# Reading a nanobody's interface with AlpA

The target is the phage transcriptional regulator AlpA from Pseudomonadota: MQVISTISPAQPTHQAERPALPETGFVRQKLLLRFIPFSKSTLWRRVNAGGFPAPIRLSRGITVWRAEDVRRWIAEQN

The starting nanobody, numbered sequentially like the target: QVQLQESGGGLVQAGGSLRLSCAASGGTISNMAMGWFRQAPGKEREFVAASTAYGGNTYYADSVRGRFTISRDNAKNTVYLEMNSLKPEDTAVYYCAADIRGGLLSVLESDYQFWGQGTQVTVSS

Predicted structure:
Amino acid sequence: MQVISTISPAQPTHQAERPALPETGFVRQKLLLRFIPFSKSTLWRRVNAGGFPAPIRLSRGITVWRAEDVRRWIAEQN
Amino acid sequence: QVQLQESGGGLVQAGGSLRLSCAASGGTISNMAMGWFRQAPGKEREFVAASTAYGGNTYYADSVRGRFTISRDNAKNTVYLEMNSLKPEDTAVYYCAADIRGGLLSVLESDYQFWGQGTQVTVSS
């Protein structure tokens, strides 16, 4: 991803669909990993060490993160 | 190995408050995710609340959100469930549970390896 941190205008609107991190609600692991620079193993290492927001297991096979928590974590990385 | 013992249950009038305690021995709750579940007569045991090992993250069933609070005192190796604005529908045996993995807020009973014996809460109308 080529980004100049402070001045770069938004990337071209003509790129293929980019998923967006919702402002509220839940996101699953696959979508989450598109927004953060973690491998799956790094994600779980950080979760288990308390260095990333805790996921919620809502049912067998469904584990989600609150979008608000992820957004807050991203903002704190400035 | 890890043993959990609930206490603080009893009979309370609707609208009242009650605080449940879950004392742990044989292990340290600071490393564990802790949960509360409840079972009314004739019903499946259901999730109530959970707290991660670091205590900063919590999750509640919709039916109790805003009325119940899970908290912990690591020095006393004890987790609490403060229950306010109690309703007759809250009548159940309440169980404390522990997940040694620590980082997950799970509503699934199968994610918890250690369980208490339960304490009865009865809310009269």

All structures and binding changes here are computed predictions, not measurements.

## 1. Ser106→Gly

The binder's Ser106, in CDR3, only grazes target Arg57. Computed for Ser106→Gly: much weaker binding than the starting design. No reliable pose emerges. So slight a contact hardly explains this; serine may instead support the loop's shape.

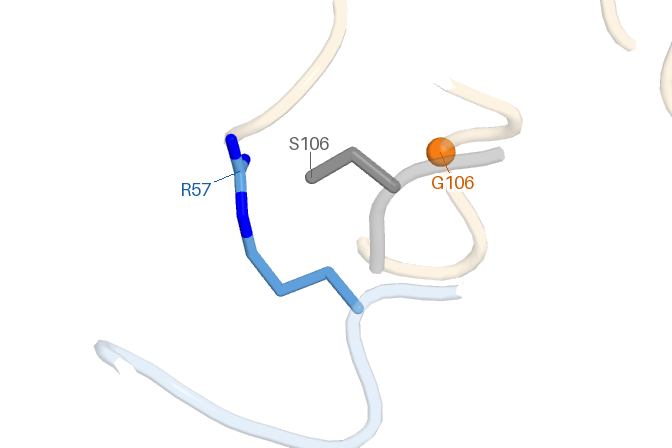
Ser106→Gly beside target Arg57, with the old side chain gray, the new orange and target residues blue. In every panel, a dashed line is a polar contact in that particular model; the text counts only contacts that most of the models share.

## 2. Gly103→Pro

Gly103, in CDR3, brushes target Val47, Asn48, Ala54 and Pro55. Once proline is in the sequence, predicted affinity is far lower. The binder's placement becomes uncertain, perhaps because proline's ring forbids a backbone shape the loop needs.

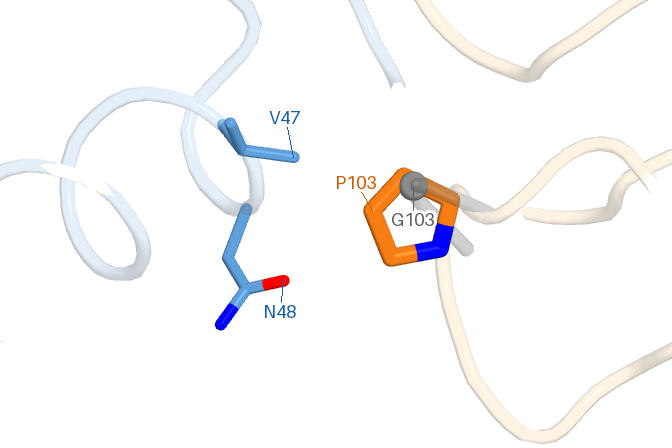
Gly103→Pro near target Val47 and Asn48.

## 3. Gly55→Arg

Gly55, in CDR2, has no lasting contact with the target. Predicted affinity following Gly55→Arg increases, making this the best design so far. Arginine forms a salt bridge with target Glu76, and the gain plausibly comes from giving an idle position a side chain that reaches the target.

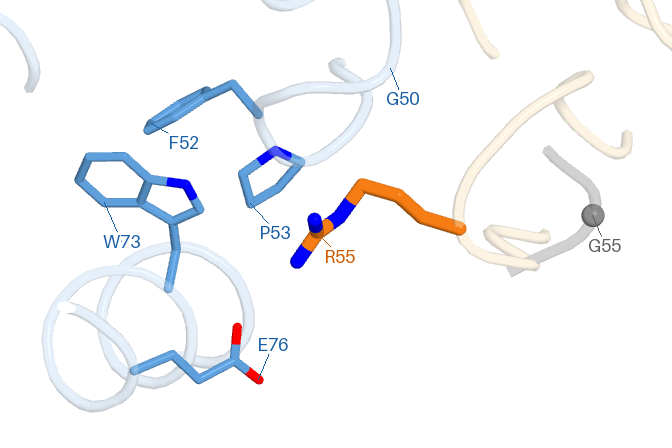
Gly55→Arg with target Gly50, Phe52, Pro53, Trp73 and Glu76, the old binder superimposed on the new pose.

## 4. Ser106→Ile

This variant also replaces the CDR3 serine that skims target Arg57. Computed for Ser106→Ile: far weaker binding than the best design so far. Again there is no dependable pose. With both smaller and bulkier replacements faring badly, the loop may rely on serine's size or its hydroxyl.

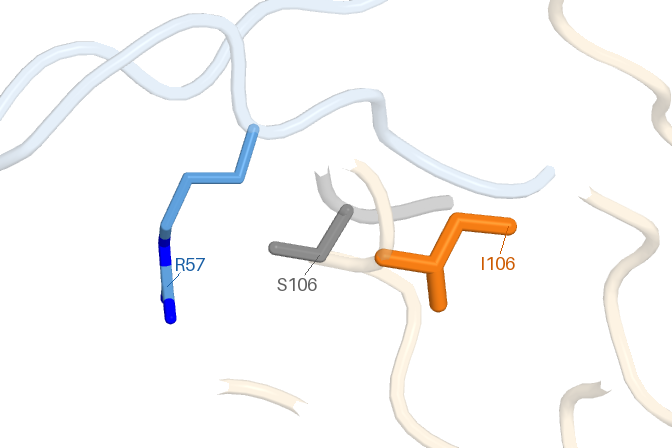
Ser106→Ile beside target Arg57, the variant superimposed on the earlier design's pose.

## 5. Arg101→Trp

Arg101, in CDR3, makes glancing contact with target Asn48. With tryptophan in its place, affinity is predicted to be much lower. Tryptophan also only grazes Asn48, but other binder residues shift: Tyr54 meets target Trp73, Asn57 hydrogen-bonds to target Asp69, and Leu104 trades target Arg57 for Trp44. The bulky ring may disturb how the loops sit.

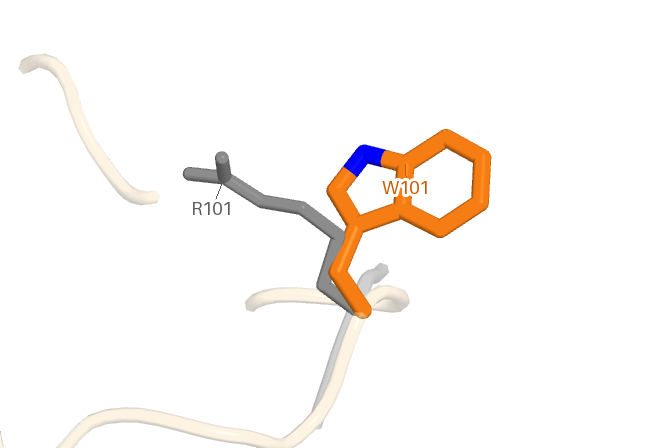
Arg101→Trp, with no target residue near enough to draw.

## 6. Leu108→Asn

Leu108, in CDR3, rests against target Arg57, Ser59 and Arg60. Modelled affinity following Leu108→Asn decreases. Asparagine gives up that packing for a hydrogen bond to the backbone of target Leu58, and binder Leu105 loses target Ala54. Despite new contacts elsewhere, a short, neutral polar group seems to offer too little in exchange.

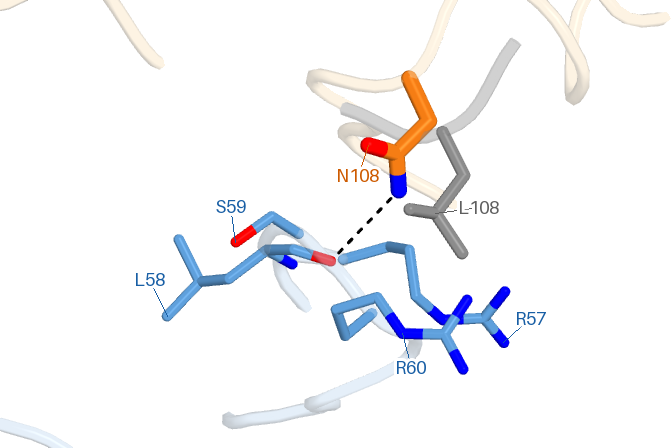
Leu108→Asn with target Arg57, Leu58, Ser59 and Arg60.

## 7. Leu105→Gln, Leu108→Asp and Asp111→Leu

All three sit in CDR3. Leu105 lies against target Ala54 and Ile56 and shares backbone hydrogen bonds with Pro55 and Arg57. Leu108 covers target Arg57, Ser59 and Arg60, while Asp111 forms a salt bridge with that same Arg57.

Computed for the combination: far weaker binding. No trustworthy pose remains. Losing hydrophobic packing and a charge pair together is a likely cause, though the changes cannot be separated here.

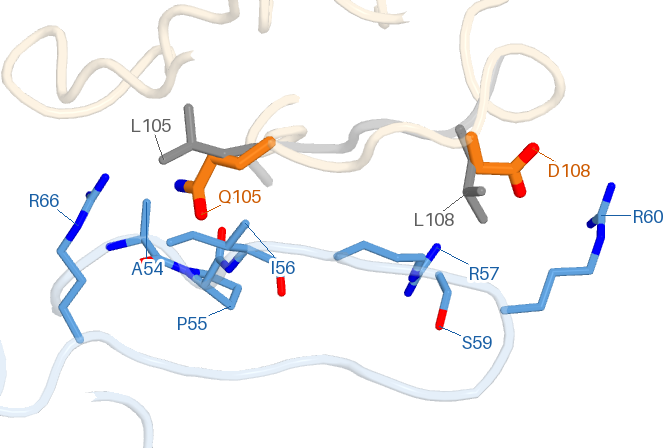
Leu105→Gln and Leu108→Asp near target Ala54, Ile56, Arg57, Ser59 and Arg60, superimposed on the earlier design's pose.

## 8. Asn57→Glu

The binder's Asn57, in CDR2, touches target Ala54 and hydrogen-bonds to its backbone. Once glutamate is in the sequence, predicted affinity is higher, and this becomes the best design so far, carrying Arg55 and Glu57.

Glutamate keeps both interactions, despite sitting near the like-charged target Asp69. Binder Thr52 loses Ala54, and binder Arg55 leaves target Glu76 to lie along Gly50, Phe52 and Pro53. That repacking may explain the gain.

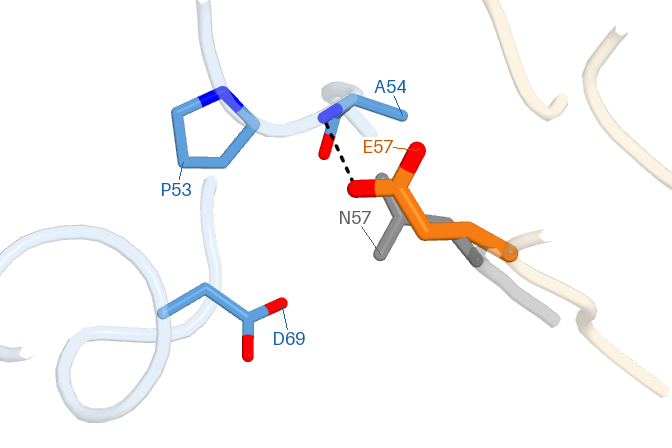
Asn57→Glu with target Pro53, Ala54 and Asp69.

## 9. Leu108→Glu

Leu108 still leans on target Arg57, Ser59 and Arg60. Predicted affinity following Leu108→Glu is roughly maintained, so leucine stays. Glutamate preserves the packing and adds a hydrogen bond to Arg60's backbone. Its longer chain can apparently stand in for leucine, with a charge suited to the neighboring arginines.

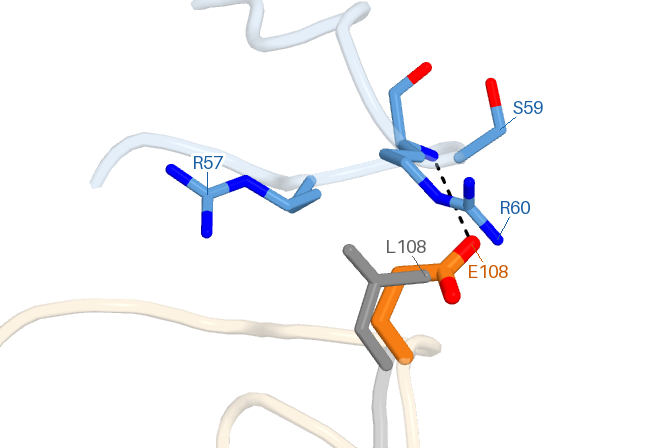
Leu108→Glu with target Arg57, Ser59 and Arg60.

## 10. Leu108→Asp

The same leucine, against target Arg57, Ser59 and Arg60, now becomes a shorter acid. Computed for Leu108→Asp: essentially unaltered binding, and leucine again stays. Aspartate touches only Arg57. Its charge may offset the lost packing as asparagine could not, although asparagine was tried in an earlier design.

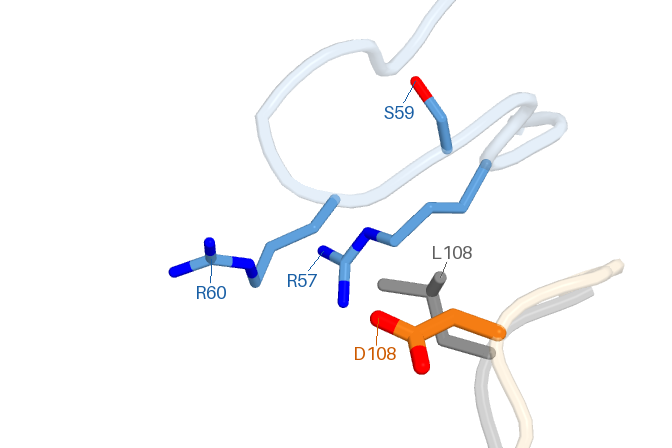
Leu108→Asp with target Arg57, Ser59 and Arg60.

## 11. Gly103→Ala, Leu104→Ile and Val107→Leu

In CDR3, Gly103 skims target Val47, Ala54 and Pro55, and Leu104 contacts target Pro55 and Arg57. Val107 touches target Leu58 and pairs backbone to backbone with target Arg57. With all three changes in the sequence, predicted affinity is higher, and they join the best design so far.

Ala103 settles against Val47, Ile104 keeps Pro55, and Leu107 retains valine's interactions. Binder Tyr59 moves from target Leu58 to Phe26, and binder Tyr54 loses target Ala49. A snugger hydrophobic fit is plausible, but no single change can be credited.

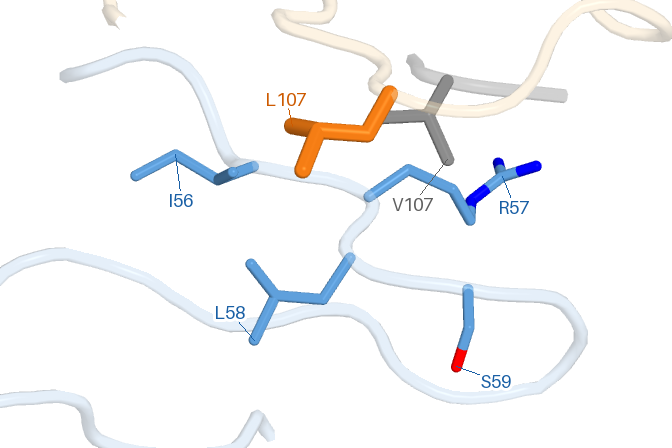
Val107→Leu with target Ile56, Arg57, Leu58 and Ser59.

## 12. Tyr54→Leu, Glu57→Ser and Ala103→Gly

In CDR2, Tyr54 touches target Gly50, while Glu57 meets target Pro53 and Ala54 and hydrogen-bonds to the latter's backbone. CDR3's Ala103 contacts target Val47. Modelled affinity following these changes decreases.

Leu54 reaches target Ala49 as well as Gly50, but Ser57 loses the hydrogen bond and Gly103 merely brushes the target. The two smaller residues are the likelier causes, though neither is isolated.

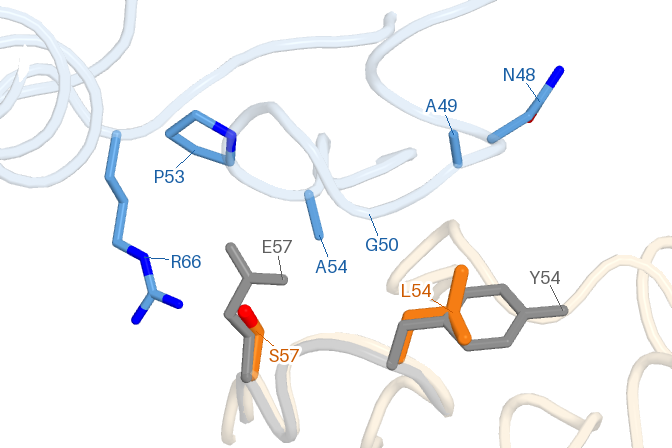
Tyr54→Leu and Glu57→Ser near target Ala49, Gly50, Pro53 and Ala54.

## 13. Ile104→Val

Ile104, in CDR3, sits against target Pro55. Computed for Ile104→Val: practically unchanged binding, so isoleucine stays. Valine keeps that contact, suggesting that a smaller branched side chain is enough.

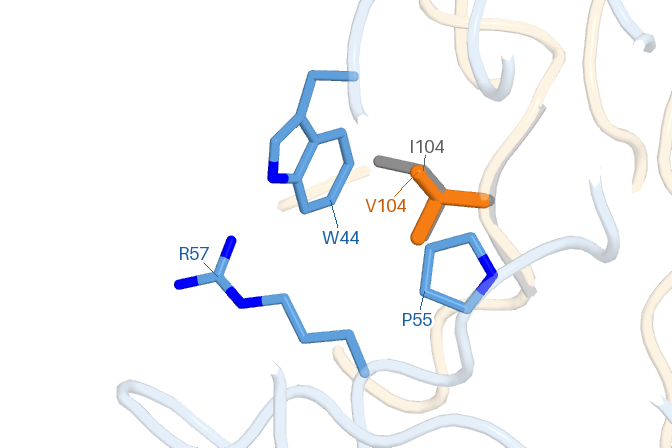
Ile104→Val with target Trp44, Pro55 and Arg57.

## 14. Arg101→Lys

The binder's Arg101 now lies near the similarly charged target Arg57. With lysine in the sequence, predicted affinity is about the same, and arginine is kept. Lysine makes no consistent target contact, and binder Leu105 loses target Ala54. Given tryptophan's result, a flexible, charged residue may matter more here than direct contact.

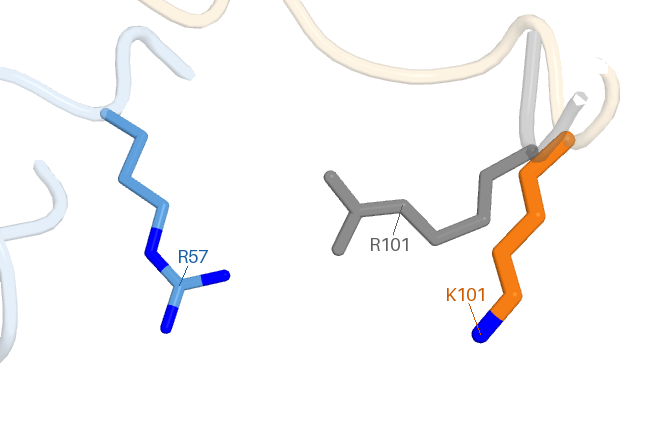
Arg101→Lys near target Arg57.

## 15. Tyr54→Ile

Tyr54, in CDR2, rests on target Gly50. Predicted affinity following Tyr54→Ile holds about level, so tyrosine stays. Isoleucine touches target Ala49 and Gly50, and binder Arg55 gains a hydrogen bond to Gly50's backbone. The aromatic ring appears dispensable against these small residues.

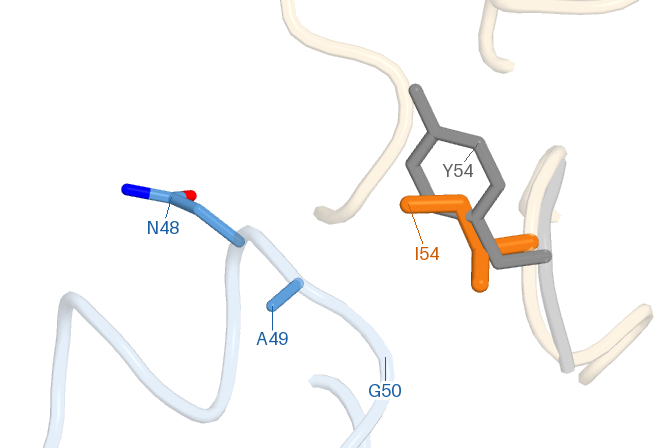
Tyr54→Ile with target Asn48, Ala49 and Gly50.

## 16. Arg55→Asn

Arg55, in CDR2, stretches along target Gly50, Phe52 and Pro53. Computed for Arg55→Asn: little change in binding, and arginine remains. Asparagine hydrogen-bonds to Gly50's backbone, and binder Tyr54 to the backbone of target Asn48. These bonds may replace the lost packing, so positive charge seems optional.

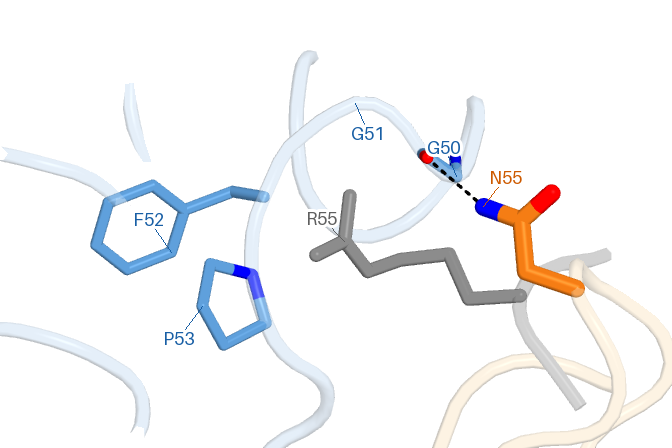
Arg55→Asn with target Gly50, Gly51, Phe52 and Pro53.

## 17. Tyr54→Ile, Arg55→Lys and Leu108→Ile

In CDR2, Tyr54 touches target Gly50, and Arg55 spans Gly50, Phe52 and Pro53. CDR3's Leu108 meets target Arg57, Ser59 and Arg60. Once all three are replaced, predicted affinity is essentially unchanged, and none is carried forward.

Ile54 adds target Ala49, Lys55 keeps only Gly50, and Ile108 lets go of Arg60. These positions seem tolerant, although opposing effects could be cancelling.

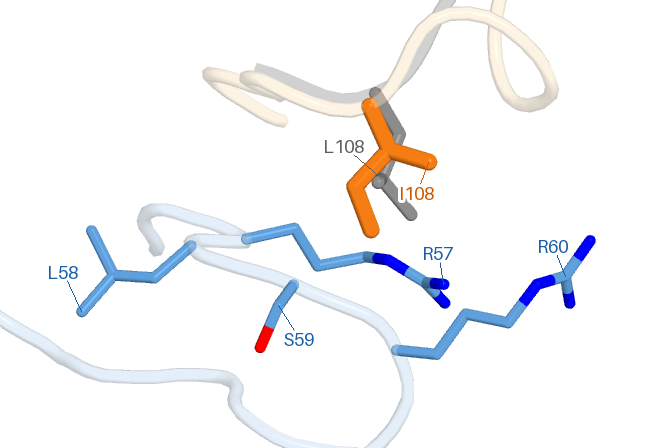
Leu108→Ile with target Arg57, Leu58, Ser59 and Arg60.

## What AlpA wants from a binder

The best design overall is variant 11: QVQLQESGGGLVQAGGSLRLSCAASGGTISNMAMGWFRQAPGKEREFVAASTAYRGETYYADSVRGRFTISRDNAKNTVYLEMNSLKPEDTAVYYCAADIRGAILSLLESDYQFWGQGTQVTVSS

It carries Gly55→Arg, Asn57→Glu, Gly103→Ala, Leu104→Ile and Val107→Leu. It is predicted to bind far more tightly than the starting design, with a confidently modelled interface.

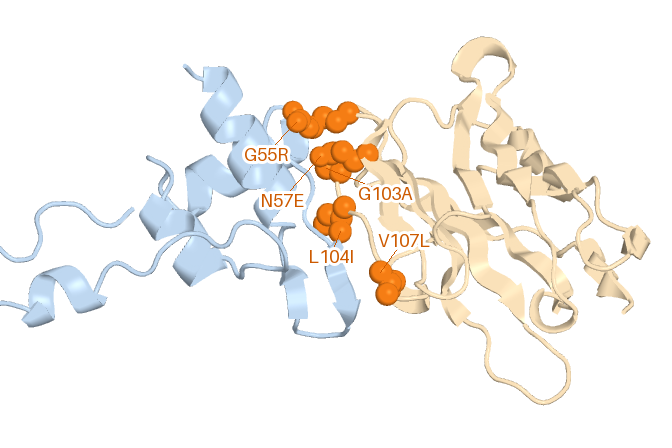
The final complex, with the target pale blue, the binder pale orange and side chains that differ from the start as orange spheres.

The predictions favor a CDR3 that runs along target Pro55 to Arg60, held by backbone hydrogen bonds from binder Leu105 and Leu107 and a salt bridge from binder Asp111 to target Arg57. They favor alanine at binder position 103 against target Val47, a branched hydrophobic residue at 104 against target Pro55, and serine at 106. Binder position 108 accepts leucine or an acid beside the target's arginines, while 101 accepts arginine or lysine.

In CDR2, they favor Glu57 bonded to the backbone of target Ala54, and a side chain at 55, such as arginine or asparagine, that reaches the target's Gly50 loop. Binder position 54 takes tyrosine or isoleucine. Tyr59, never varied, lies against target Phe26 and Ile56.

The predictions argue against tryptophan at binder position 101, proline at 103, glycine or isoleucine at 106, and asparagine at 108. They also disfavor combinations that shrink both 57 and 103, or that remove both Leu105 and Asp111.